Changing an antibody Fv against the sulfur carrier protein ThiS

The Fv covers a largely hydrophobic surface on ThiS from Myxococcia, a small sulfur carrier of thiamine biosynthesis. This surface runs from an N-terminal strand, past the end of a helix and the loop that follows, to the C-terminal strand and tail. All structures here are models, and every gain, loss or neutral effect is a computed estimate rather than a measurement.

Target sequence: MAITLNGLPHSLARGTSVAQLLVELQTPDFGAAVELNCTVVRKKDHAATELVAGDVVEIVHFVGGG

Starting Fv: VH: QVQLQESGPGLVKPSETLSLTCTVSGGSVTGIFFHWGWIRQPPGKGLEWIGSIDYTERTYYNPSLKSRVTISVDTSKNQFSLKMNSMTAADTAVYYCARLDEIRASVRSPHISFLLGYWGQGTLVTVSS VL: QSALTQPPSVSGAPGQRVAISCTGSSALIGAGNLVHWYQQLPRTAPKLLIYGNSERPSGVPDRFSGSQSGTSASLVITGLQPEDEADYFCQSTDSSTLEVVFGTGTKVTVL

This is the structural model for those sequences.
Amino acid sequence: MAITLNGLPHSLARGTSVAQLLVELQTPDFGAAVELNCTVVRKKDHAATELVAGDVVEIVHFVGGG
Amino acid sequence: QVQLQESGPGLVKPSETLSLTCTVSGGSVTGIFFHWGWIRQPPGKGLEWIGSIDYTERTYYNPSLKSRVTISVDTSKNQFSLKMNSMTAADTAVYYCARLDEIRASVRSPHISFLLGYWGQGTLVTVSS
Amino acid sequence: QSALTQPPSVSGAPGQRVAISCTGSSALIGAGNLVHWYQQLPRTAPKLLIYGNSERPSGVPDRFSGSQSGTSASLVITGLQPEDEADYFCQSTDSSTLEVVFGTGTKVTVL
């Protein structure tokens, strides 16, 4: 299935959660924030939030946190 | 764990083209949160960013060098490269490759910042006849 | 507007405090841009010292601190040690062009 990730097309297996997406990506050593369709997905909800085709995902790494 | 290593000639004749390659290990050049960059430092002088390439292969160049610089990536070799045309004595420098991490001040900040946490060891390029 | 200006040199005796300024246009400092600092020991690659204006990476002693106010950033070294003798560079990003800009560099000499 296809989503938009940080403004670009990204292919995922069907049923992929936000948590699984973060594992699949190589990430820098900083705090990550996820917005799904302009709504923040809290860290506690990453595993329970499944992505669907056409979803718009923004992942941002930020200073501090931790 | 991520390591970068520059390779290429240490001596270039005036007017010729410099060609350098950076080999990435412990990570992938296709990582979506990273740009891959070249920085140079003339002996005894400061650091100058030459340019960068992102995972979509979009390039960003220092305006003062843009007309003679090309940065490219070879995903099959996990490498990225610098070509710089029309070399002169003023281009004698240590050349570094680096990974640029995209970060922001906060979740909501519109301002992208690049952080250079991983550098190659550098390679001296001398322009001489 | 691609300039970050630092003093060419600063010096201090062991145990003293030194400060290094980094000044630029509002396009580079003070519009939400982050300033990073790098330490470069002789004949080595630069190493990340401070990021995000004031954060220390793991392994960097707490005698190094950074701050930002207005269009200026500052790196402070307290309790100056002989091993701190190095070149120090600030760095920012123009968020509109994605250009990376380094400061002019400061040589720290330990007396």
């Amino acid at each position: 299935m296809a989503i938009t990730l940080n403004g670009l097309p990204h292919s995922l297996a069907r049923g992929t959660s936000v948590a699984q997406l973060l594992v699949e990506l190589q990430t820098p050593d900083f705090g990550a924030a996820v917005e799904l369709n302009c709504t923040v997905v809290r860290k506690k909800d990453h595993a329970a939030t499944e992505l669907v085709a056409g979803d718009v995902v923004e992942i941002v790494h930020f200073v501090g946190g931790g | 764990q991520v390591q970068l290593q520059e390779s290429g000639p240490g001596l270039v004749k005036p007017s010729e083209t410099l060609s350098l390659t950076c080999t990435v290990s412990g990570g992938s050049v296709t990582g979506i949160f990273f740009h891959w960059g070249w920085i140079r430092q003339p002996p005894g002088k400061g650091l100058e960013w030459i340019g960068s390439i992102d995972y979509t292969e979009r390039t960003y160049y220092n305006p003062s060098l843009k007309s003679r610089v090309t940065i490219s990536v070879d995903t099959s070799k996990n490498q990225f490269s610098l070509k710089m045309n029309s070399m002169t004595a003023a281009d004698t420098a240590v050349y570094y490759c680096a990974r640029l991490d995209e970060i922001r001040a906060s979740v909501r900040s519109p301002h992208i910042s690049f952080l250079l946490g991983y550098w190659g060891q550098g390679t001296l390029v001398t322009v001489s006849s | 507007q691609s300039a970050l200006t630092q003093p060419p040199s600063v010096s201090g005796a062991p145990g003293q405090r030194v400060a290094i300024s980094c000044t630029g246009s509002s396009a580079l400092i003070g519009a939400g841009n982050l300033v990073h600092w790098y330490q470069q020991l002789p004949r080595t690659a630069p190493k990340l010292l401070i990021y995000g204006n004031s954060e220390r990476p793991s392994g960097v002693p707490d005698r190094f601190s950074g701050s930002q106010s207005g269009t200026s950033a500052s790196l402070v070294i307290t309790g100056l040690q002989p091993e701190d003798e190095a070149d120090y560079f600030c760095q920012s990003t123009d968020s509109s062009t994605l250009e990376v800009v380094f400061g002019t560099g400061t040589k720290v000499t330990v007396l």

Numbering is sequential along each chain. Antibody residues are marked VH or VL, and unmarked residues belong to ThiS.

In the starting model, CDR-H1 faces the helix end and loop. VH I32 touches L5 and L25, VH F34 touches P28, and VH F33 lies among L25, T27, P28, I59 and H61. Nearby, VH Y55 of CDR-H2 meets L8. CDR-H3 follows the C-terminal strand: VH I103 contacts F30 and H61, VH R104 rests on V60 and forms backbone-to-backbone hydrogen bonds with H61 and V63, VH V107 meets A33 and F62, and VH L115 meets F30. VL Y51 also touches F30, while VL L34 and VL E55 touch V63.

Each variant is made from, and compared with, the parent sequence, meaning the best design so far.

1. With VH S28G, D101E, I103R and R108L, predicted affinity is lower. The model finds no reliable placement for this variant, so its contacts are unknown. In the parent, VH I103 lies against F30 and H61, whereas VH S28 and VH D101 only graze the target and VH R108 makes no consistent contact. A charged arginine beside the F30 ring is a plausible cause, though the changes cannot be separated. The parent sequence stays.

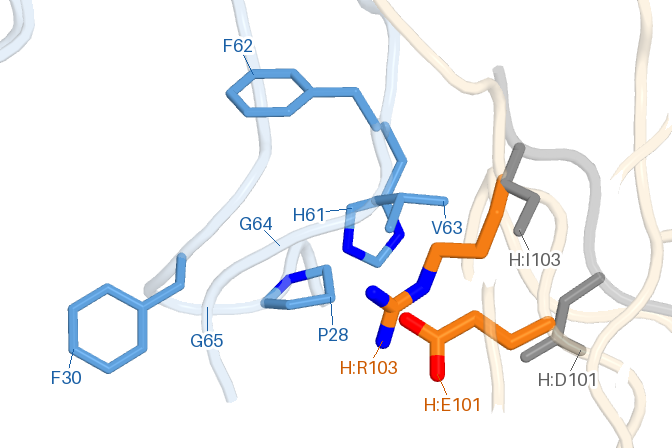
VH I103R and D101E near P28, F30 and H61, with old side chains gray, new ones orange and target residues blue. These views use one predicted model apiece and draw its polar contacts as dashes; the discussion ignores those that don't recur across predictions.

2. Pairing VH L116F with VL E55Q leaves predicted affinity about the same. VH 116 has no lasting contact with ThiS as either leucine or phenylalanine. At VL 55, in CDR-L2, glutamine touches V63 just as glutamate does, which suggests that this contact does not need the charge. Neither change is kept.

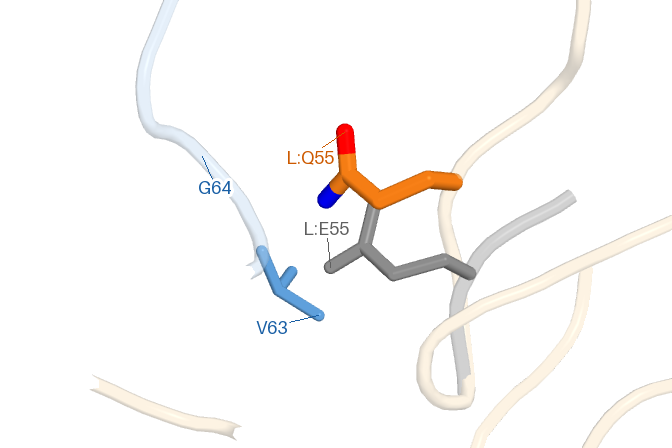
VL E55Q beside target V63 and G64.

3. The variant with VH I32M, F34L, V107L and R108W is predicted to bind about as tightly as the parent. VH M32 retains L5 and L25 and adds a backbone hydrogen bond to L25, while VH L34 still covers P28. VH L107 keeps A33 but trades F62 for V60, and VH W108 only brushes E35. Hydrogen bonds appear from VH T30 to Q26 and from VH Y118 to D29, but VH Y55 leaves L8 and VL E55 leaves V63. Gains and losses may cancel, and the parent is retained.

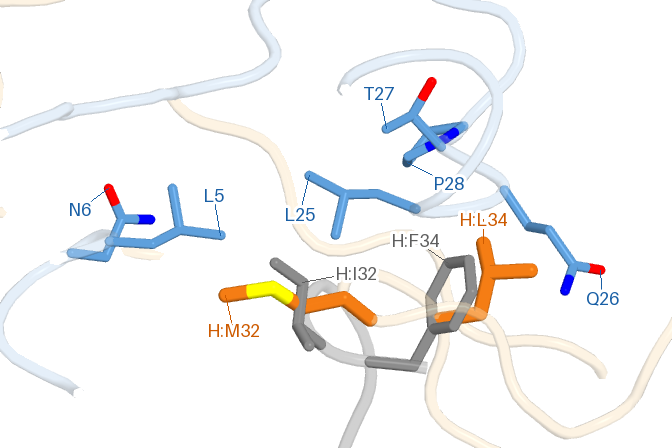
VH I32M and F34L near L5, L25, Q26 and P28.

4. Combining VH F33Y, I103V, R108K and L115N is expected to reduce affinity sharply. No dependable complex emerges. The changes add a hydroxyl to the enclosed VH F33 ring, shorten VH I103 where it meets F30 and H61, and put a polar amide in place of the leucine against F30. Any of these could disturb nonpolar packing, while VH 108 has no regular contact to lose. The variant is dropped.

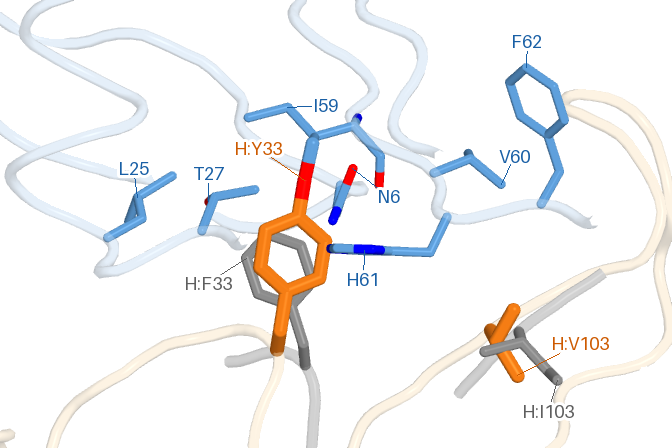
VH F33Y and I103V with L25, T27, I59 and H61.

5. On its own, VH V107A is predicted to bind more tightly. Valine at this CDR-H3 position touches A33 and F62, and alanine keeps only F62. Elsewhere, VH F34 gains a contact with Q26. Removing the branched side chain may let the loops settle more comfortably, although the leucine in variant 3 shows that bulk can be accommodated in some settings. This variant becomes the parent sequence.

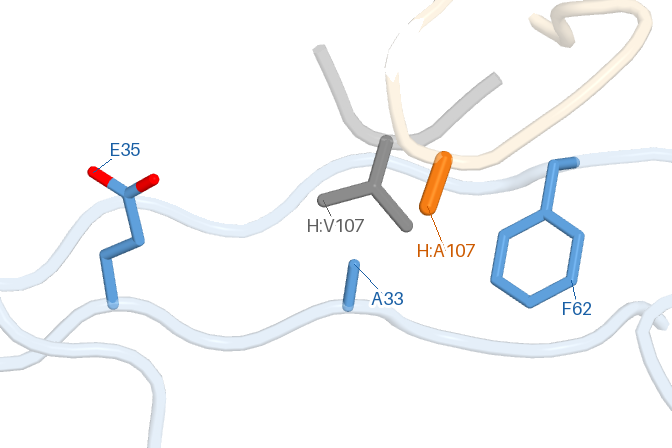
VH V107A near A33, E35 and F62.

6. Predicted affinity decreases steeply with VH S28Y, F33W and L115S plus VL G52H. The model cannot place this Fv with confidence. In the parent, VH S28 makes a backbone hydrogen bond to Q26, and VL G52 sits at the edge of V63. Tryptophan may be too large for the space VH F33 occupies, and serine offers F30 little of leucine's nonpolar surface, but neither is tested alone. None of the changes carries forward.

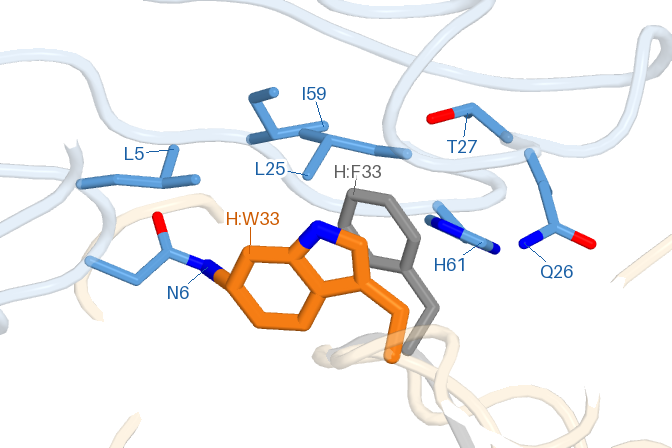
VH F33W among L25, T27, I59 and H61.

7. Together, VH G27I and L115I are expected to enhance affinity. Glycine at VH 27 hardly reaches Q26, whereas isoleucine supplies a side chain that rests against it. VH I115 preserves the hydrophobic contact with F30 in a differently branched shape. VH D101 now also lies against F30, while VH T56 loses a contact with L8. Fuller coverage of the target loop probably helps, though the credit belongs to the pair. Both join the parent sequence.

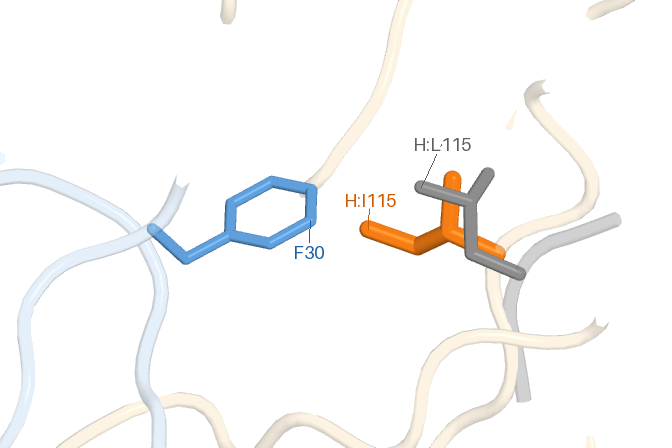
VH L115I next to target F30.

8. The variant carrying VH I103L and VL Y51F is less likely to bind, by the model. Leucine keeps F30 and V63 but exchanges H61 for F62. At VL 51, a framework position, phenylalanine holds F30 and loses V63. CDR-H1 shifts too: VH I32 gains L8 and VH F33 gains N6, but VH F33 and VH F34 both leave P28, and the hydrogen bond from VH S28 to Q26 disappears. These conservative changes seem to loosen the fit along the target loop, so the parent stands.

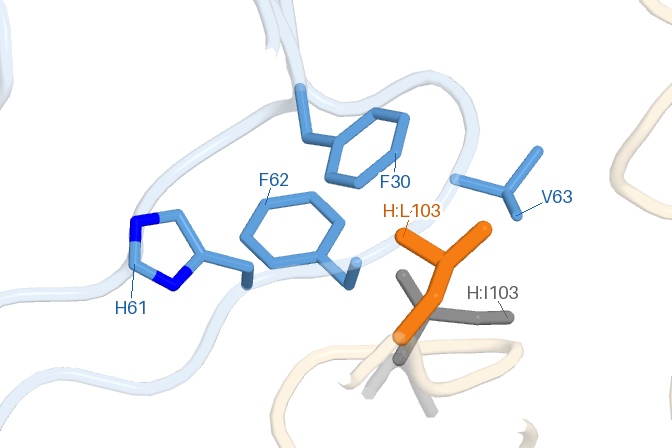
VH I103L with F30, H61, F62 and V63.

9. For VH I32F, E102Q, R104G and I115F, predicted affinity is much lower. No trustworthy arrangement is found. Glycine removes the VH R104 side chain that rests on V60, and its flexibility could unsettle the backbone pairing with H61 and V63. The new phenylalanines may also crowd L5 and F30, while VH E102 only skims H61 to begin with. The cause is unresolved, and the variant is set aside.

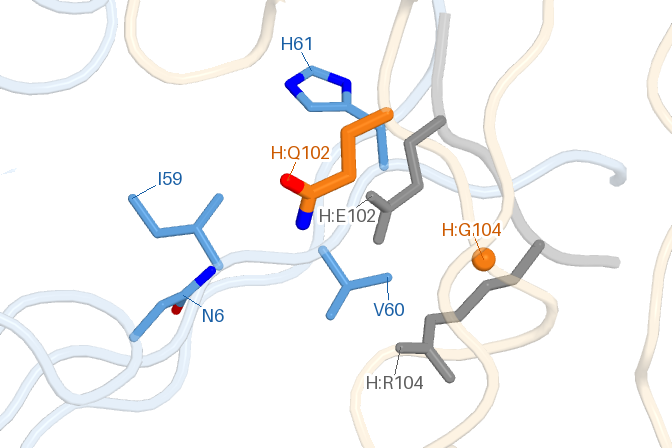
VH R104G and E102Q near I59, V60 and H61.

10. With VH I103Y and A107L, the Fv is predicted to bind far more weakly. Its position on ThiS becomes uncertain. Both changes add bulk along the C-terminal strand, where VH I103 fits among F30, H61 and V63 and VH A107 meets F62. Since leucine at VH 107 is tolerated in variant 3, the tyrosine is the likelier culprit, though the background differs. The parent is unchanged.

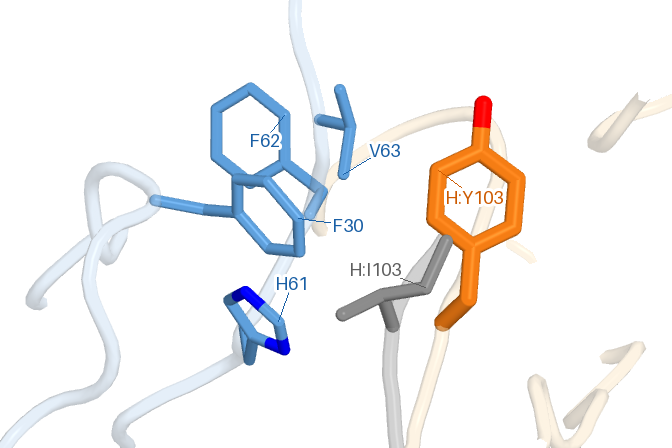
VH I103Y beside F30, H61 and V63.

11. The single change VH D101S is expected to reduce affinity greatly. Aspartate, in CDR-H3, lies against P28 and F30, whereas the shorter serine loses P28 and scarcely reaches F30. VH F34 also loses a contact with T27. The aspartate has no modelled salt bridge to ThiS, so it may instead fill this space or support the shape of the antibody loops. It stays.

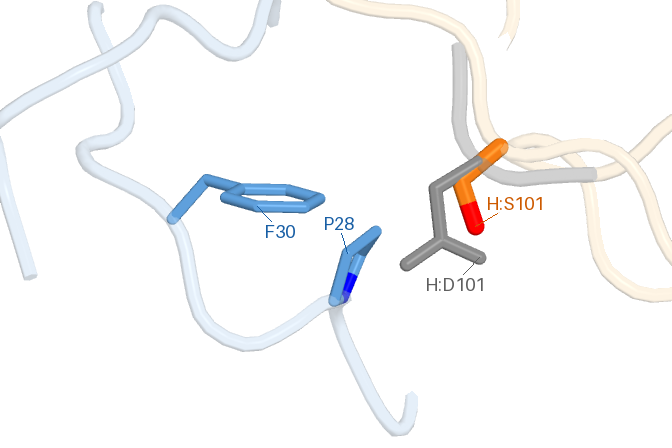
VH D101S near P28 and F30.

12. Predicted affinity increases with VH S28Y plus VL G32D, Y51Q and E55Q. VH Y28 keeps the hydrogen bond to Q26, as a backbone interaction allows, and VL 32 stays without a persistent target contact. VL Q51 retains F30 and gives up V63, while VL Q55 rests on V63 where glutamate only grazes it. A neutral amide may suit that valine, yet VL E55Q brings no gain in variant 2, so these modest shifts do not fully explain the result. All four changes enter the parent sequence.

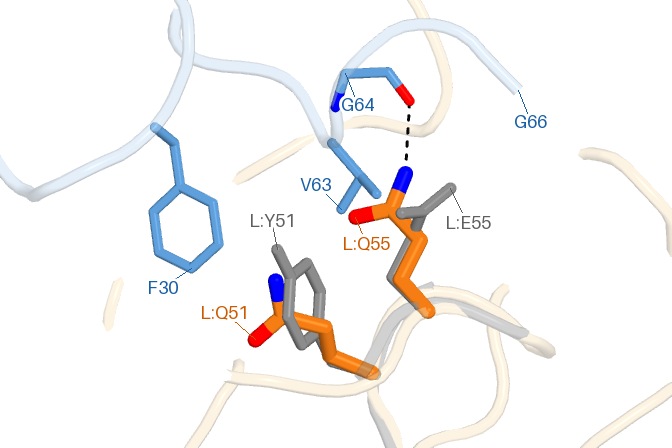
VL Y51Q and E55Q near F30, V63 and G64.

13. With VH F33Y alone, predicted affinity is much lower. Tyrosine keeps the contacts with L25, T27, P28, I59 and H61, and even adds a hydrogen bond to the backbone of I59, while VH Y55 loses L8. The new bond may fail to repay the cost of burying a hydroxyl, or the extra atom may nudge the Fv out of place. This change could also account for much of the loss in variant 4. Phenylalanine is retained.

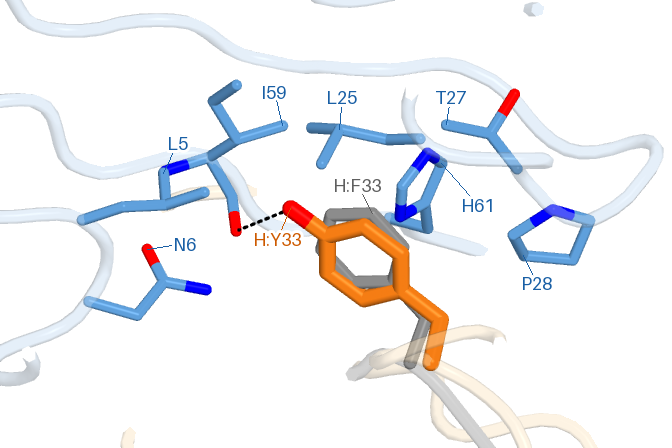
VH F33Y among L25, T27, P28, I59 and H61.

14. VH F33L makes the Fv far less likely to bind, by the model. No convincing complex forms. Leucine is hydrophobic, but it is smaller than phenylalanine and lacks a flat ring, so it probably cannot span the space from L25 and P28 to I59 and H61. The parent sequence is kept.

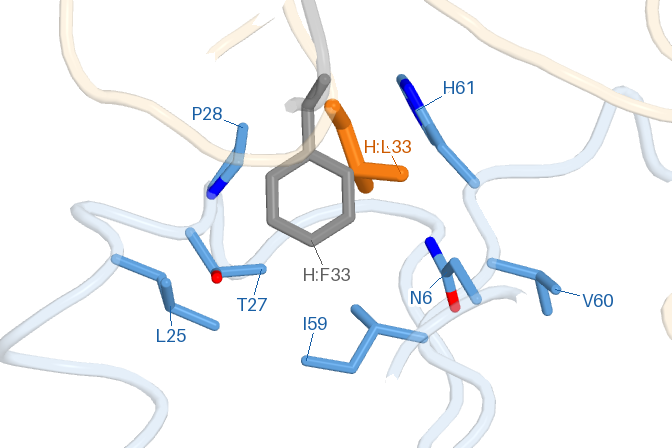
VH F33L with L25, T27, P28, I59 and H61.

15. Predicted affinity decreases sharply with VH F33D. The model again settles on no reliable placement. Aspartate removes the ring and brings a charge toward L25 and I59, where little is likely to compensate for its lost contact with water. The change is rejected.

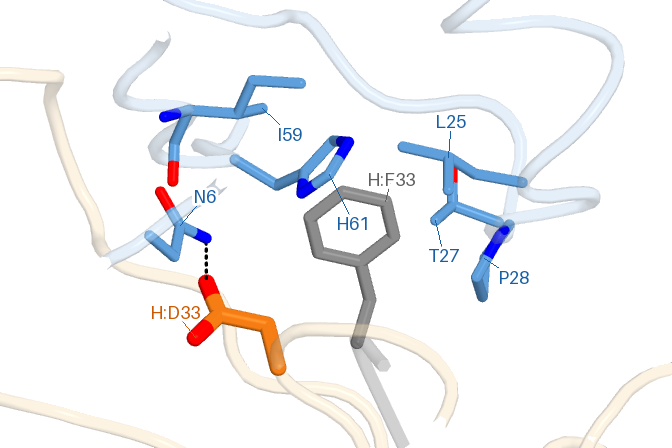
VH F33D near L25, T27, P28, I59 and H61.

16. The VH G26I variant is predicted to bind more weakly. Both glycine and isoleucine make only glancing contact with Q26, so the contacts do not explain the decline. Glycine may permit a backbone turn at the start of CDR-H1 that isoleucine resists. VH G26 remains.

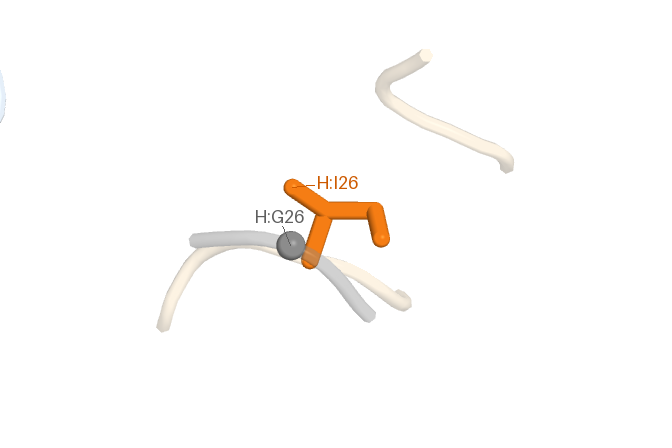
VH G26I, with no target residue near enough to be drawn.

17. Changing VH F34L and I103R together is expected to reduce affinity severely. The bound arrangement is too uncertain to read. In the parent, VH F34 covers Q26 and P28, and VH I103 contacts F30, H61 and V63. Because VH F34L is tolerated in variant 3 and VH I103R also appears in the unfavorable variant 1, suspicion falls on the arginine in this mostly nonpolar site. Neither change is adopted.

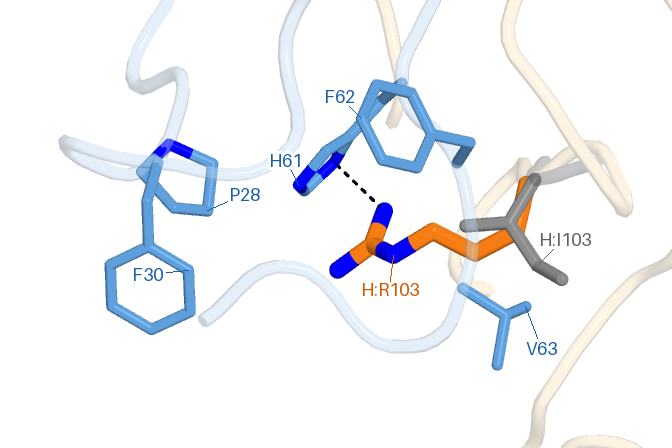
VH I103R beside P28, F30, H61 and V63.

The best design is variant 12, which carries VH G27I, S28Y, V107A and L115I with VL G32D, Y51Q and E55Q. Its predicted affinity is much higher than that of the starting Fv, and the model has moderate confidence in its interface.

Final Fv: VH: QVQLQESGPGLVKPSETLSLTCTVSGIYVTGIFFHWGWIRQPPGKGLEWIGSIDYTERTYYNPSLKSRVTISVDTSKNQFSLKMNSMTAADTAVYYCARLDEIRASARSPHISFILGYWGQGTLVTVSS VL: QSALTQPPSVSGAPGQRVAISCTGSSALIGADNLVHWYQQLPRTAPKLLIQGNSQRPSGVPDRFSGSQSGTSASLVITGLQPEDEADYFCQSTDSSTLEVVFGTGTKVTVL

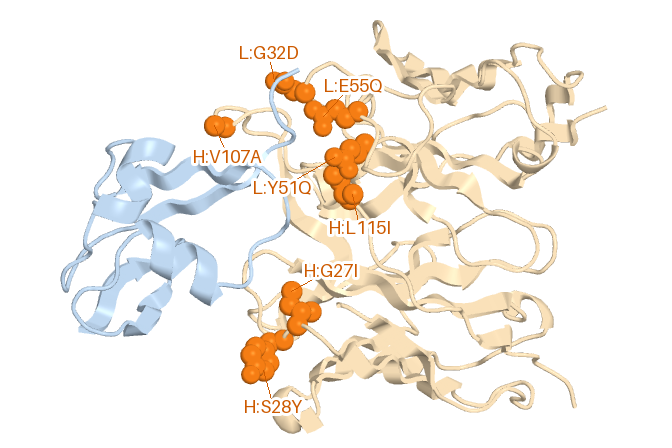
The whole final complex, with ThiS pale blue, the Fv pale orange and side chains that differ from the start as orange spheres.

The predictions favor, above all, phenylalanine at VH 33, set among L25, T27, P28, I59 and H61. Tyrosine, leucine and aspartate each greatly lower predicted affinity there. Around F30, they favor aspartate at VH 101 and aliphatic side chains at VH 103 and VH 115. Every variant that replaces VH I103 fares worse, although always with other changes present. Along the C-terminal strand, the favored design keeps VH R104 with its backbone pairing to H61 and V63, and a small alanine at VH 107 beside F62.

The edges appear more adaptable. Isoleucine at VH 27 against Q26 and glutamines at VL 51 and VL 55, by F30 and V63, belong to favorable combinations, while VH 26 is best left as glycine. The models argue against adding charge, polar groups or large rings at the central hydrophobic contacts, and against assuming that an extra hydrogen bond makes a better design.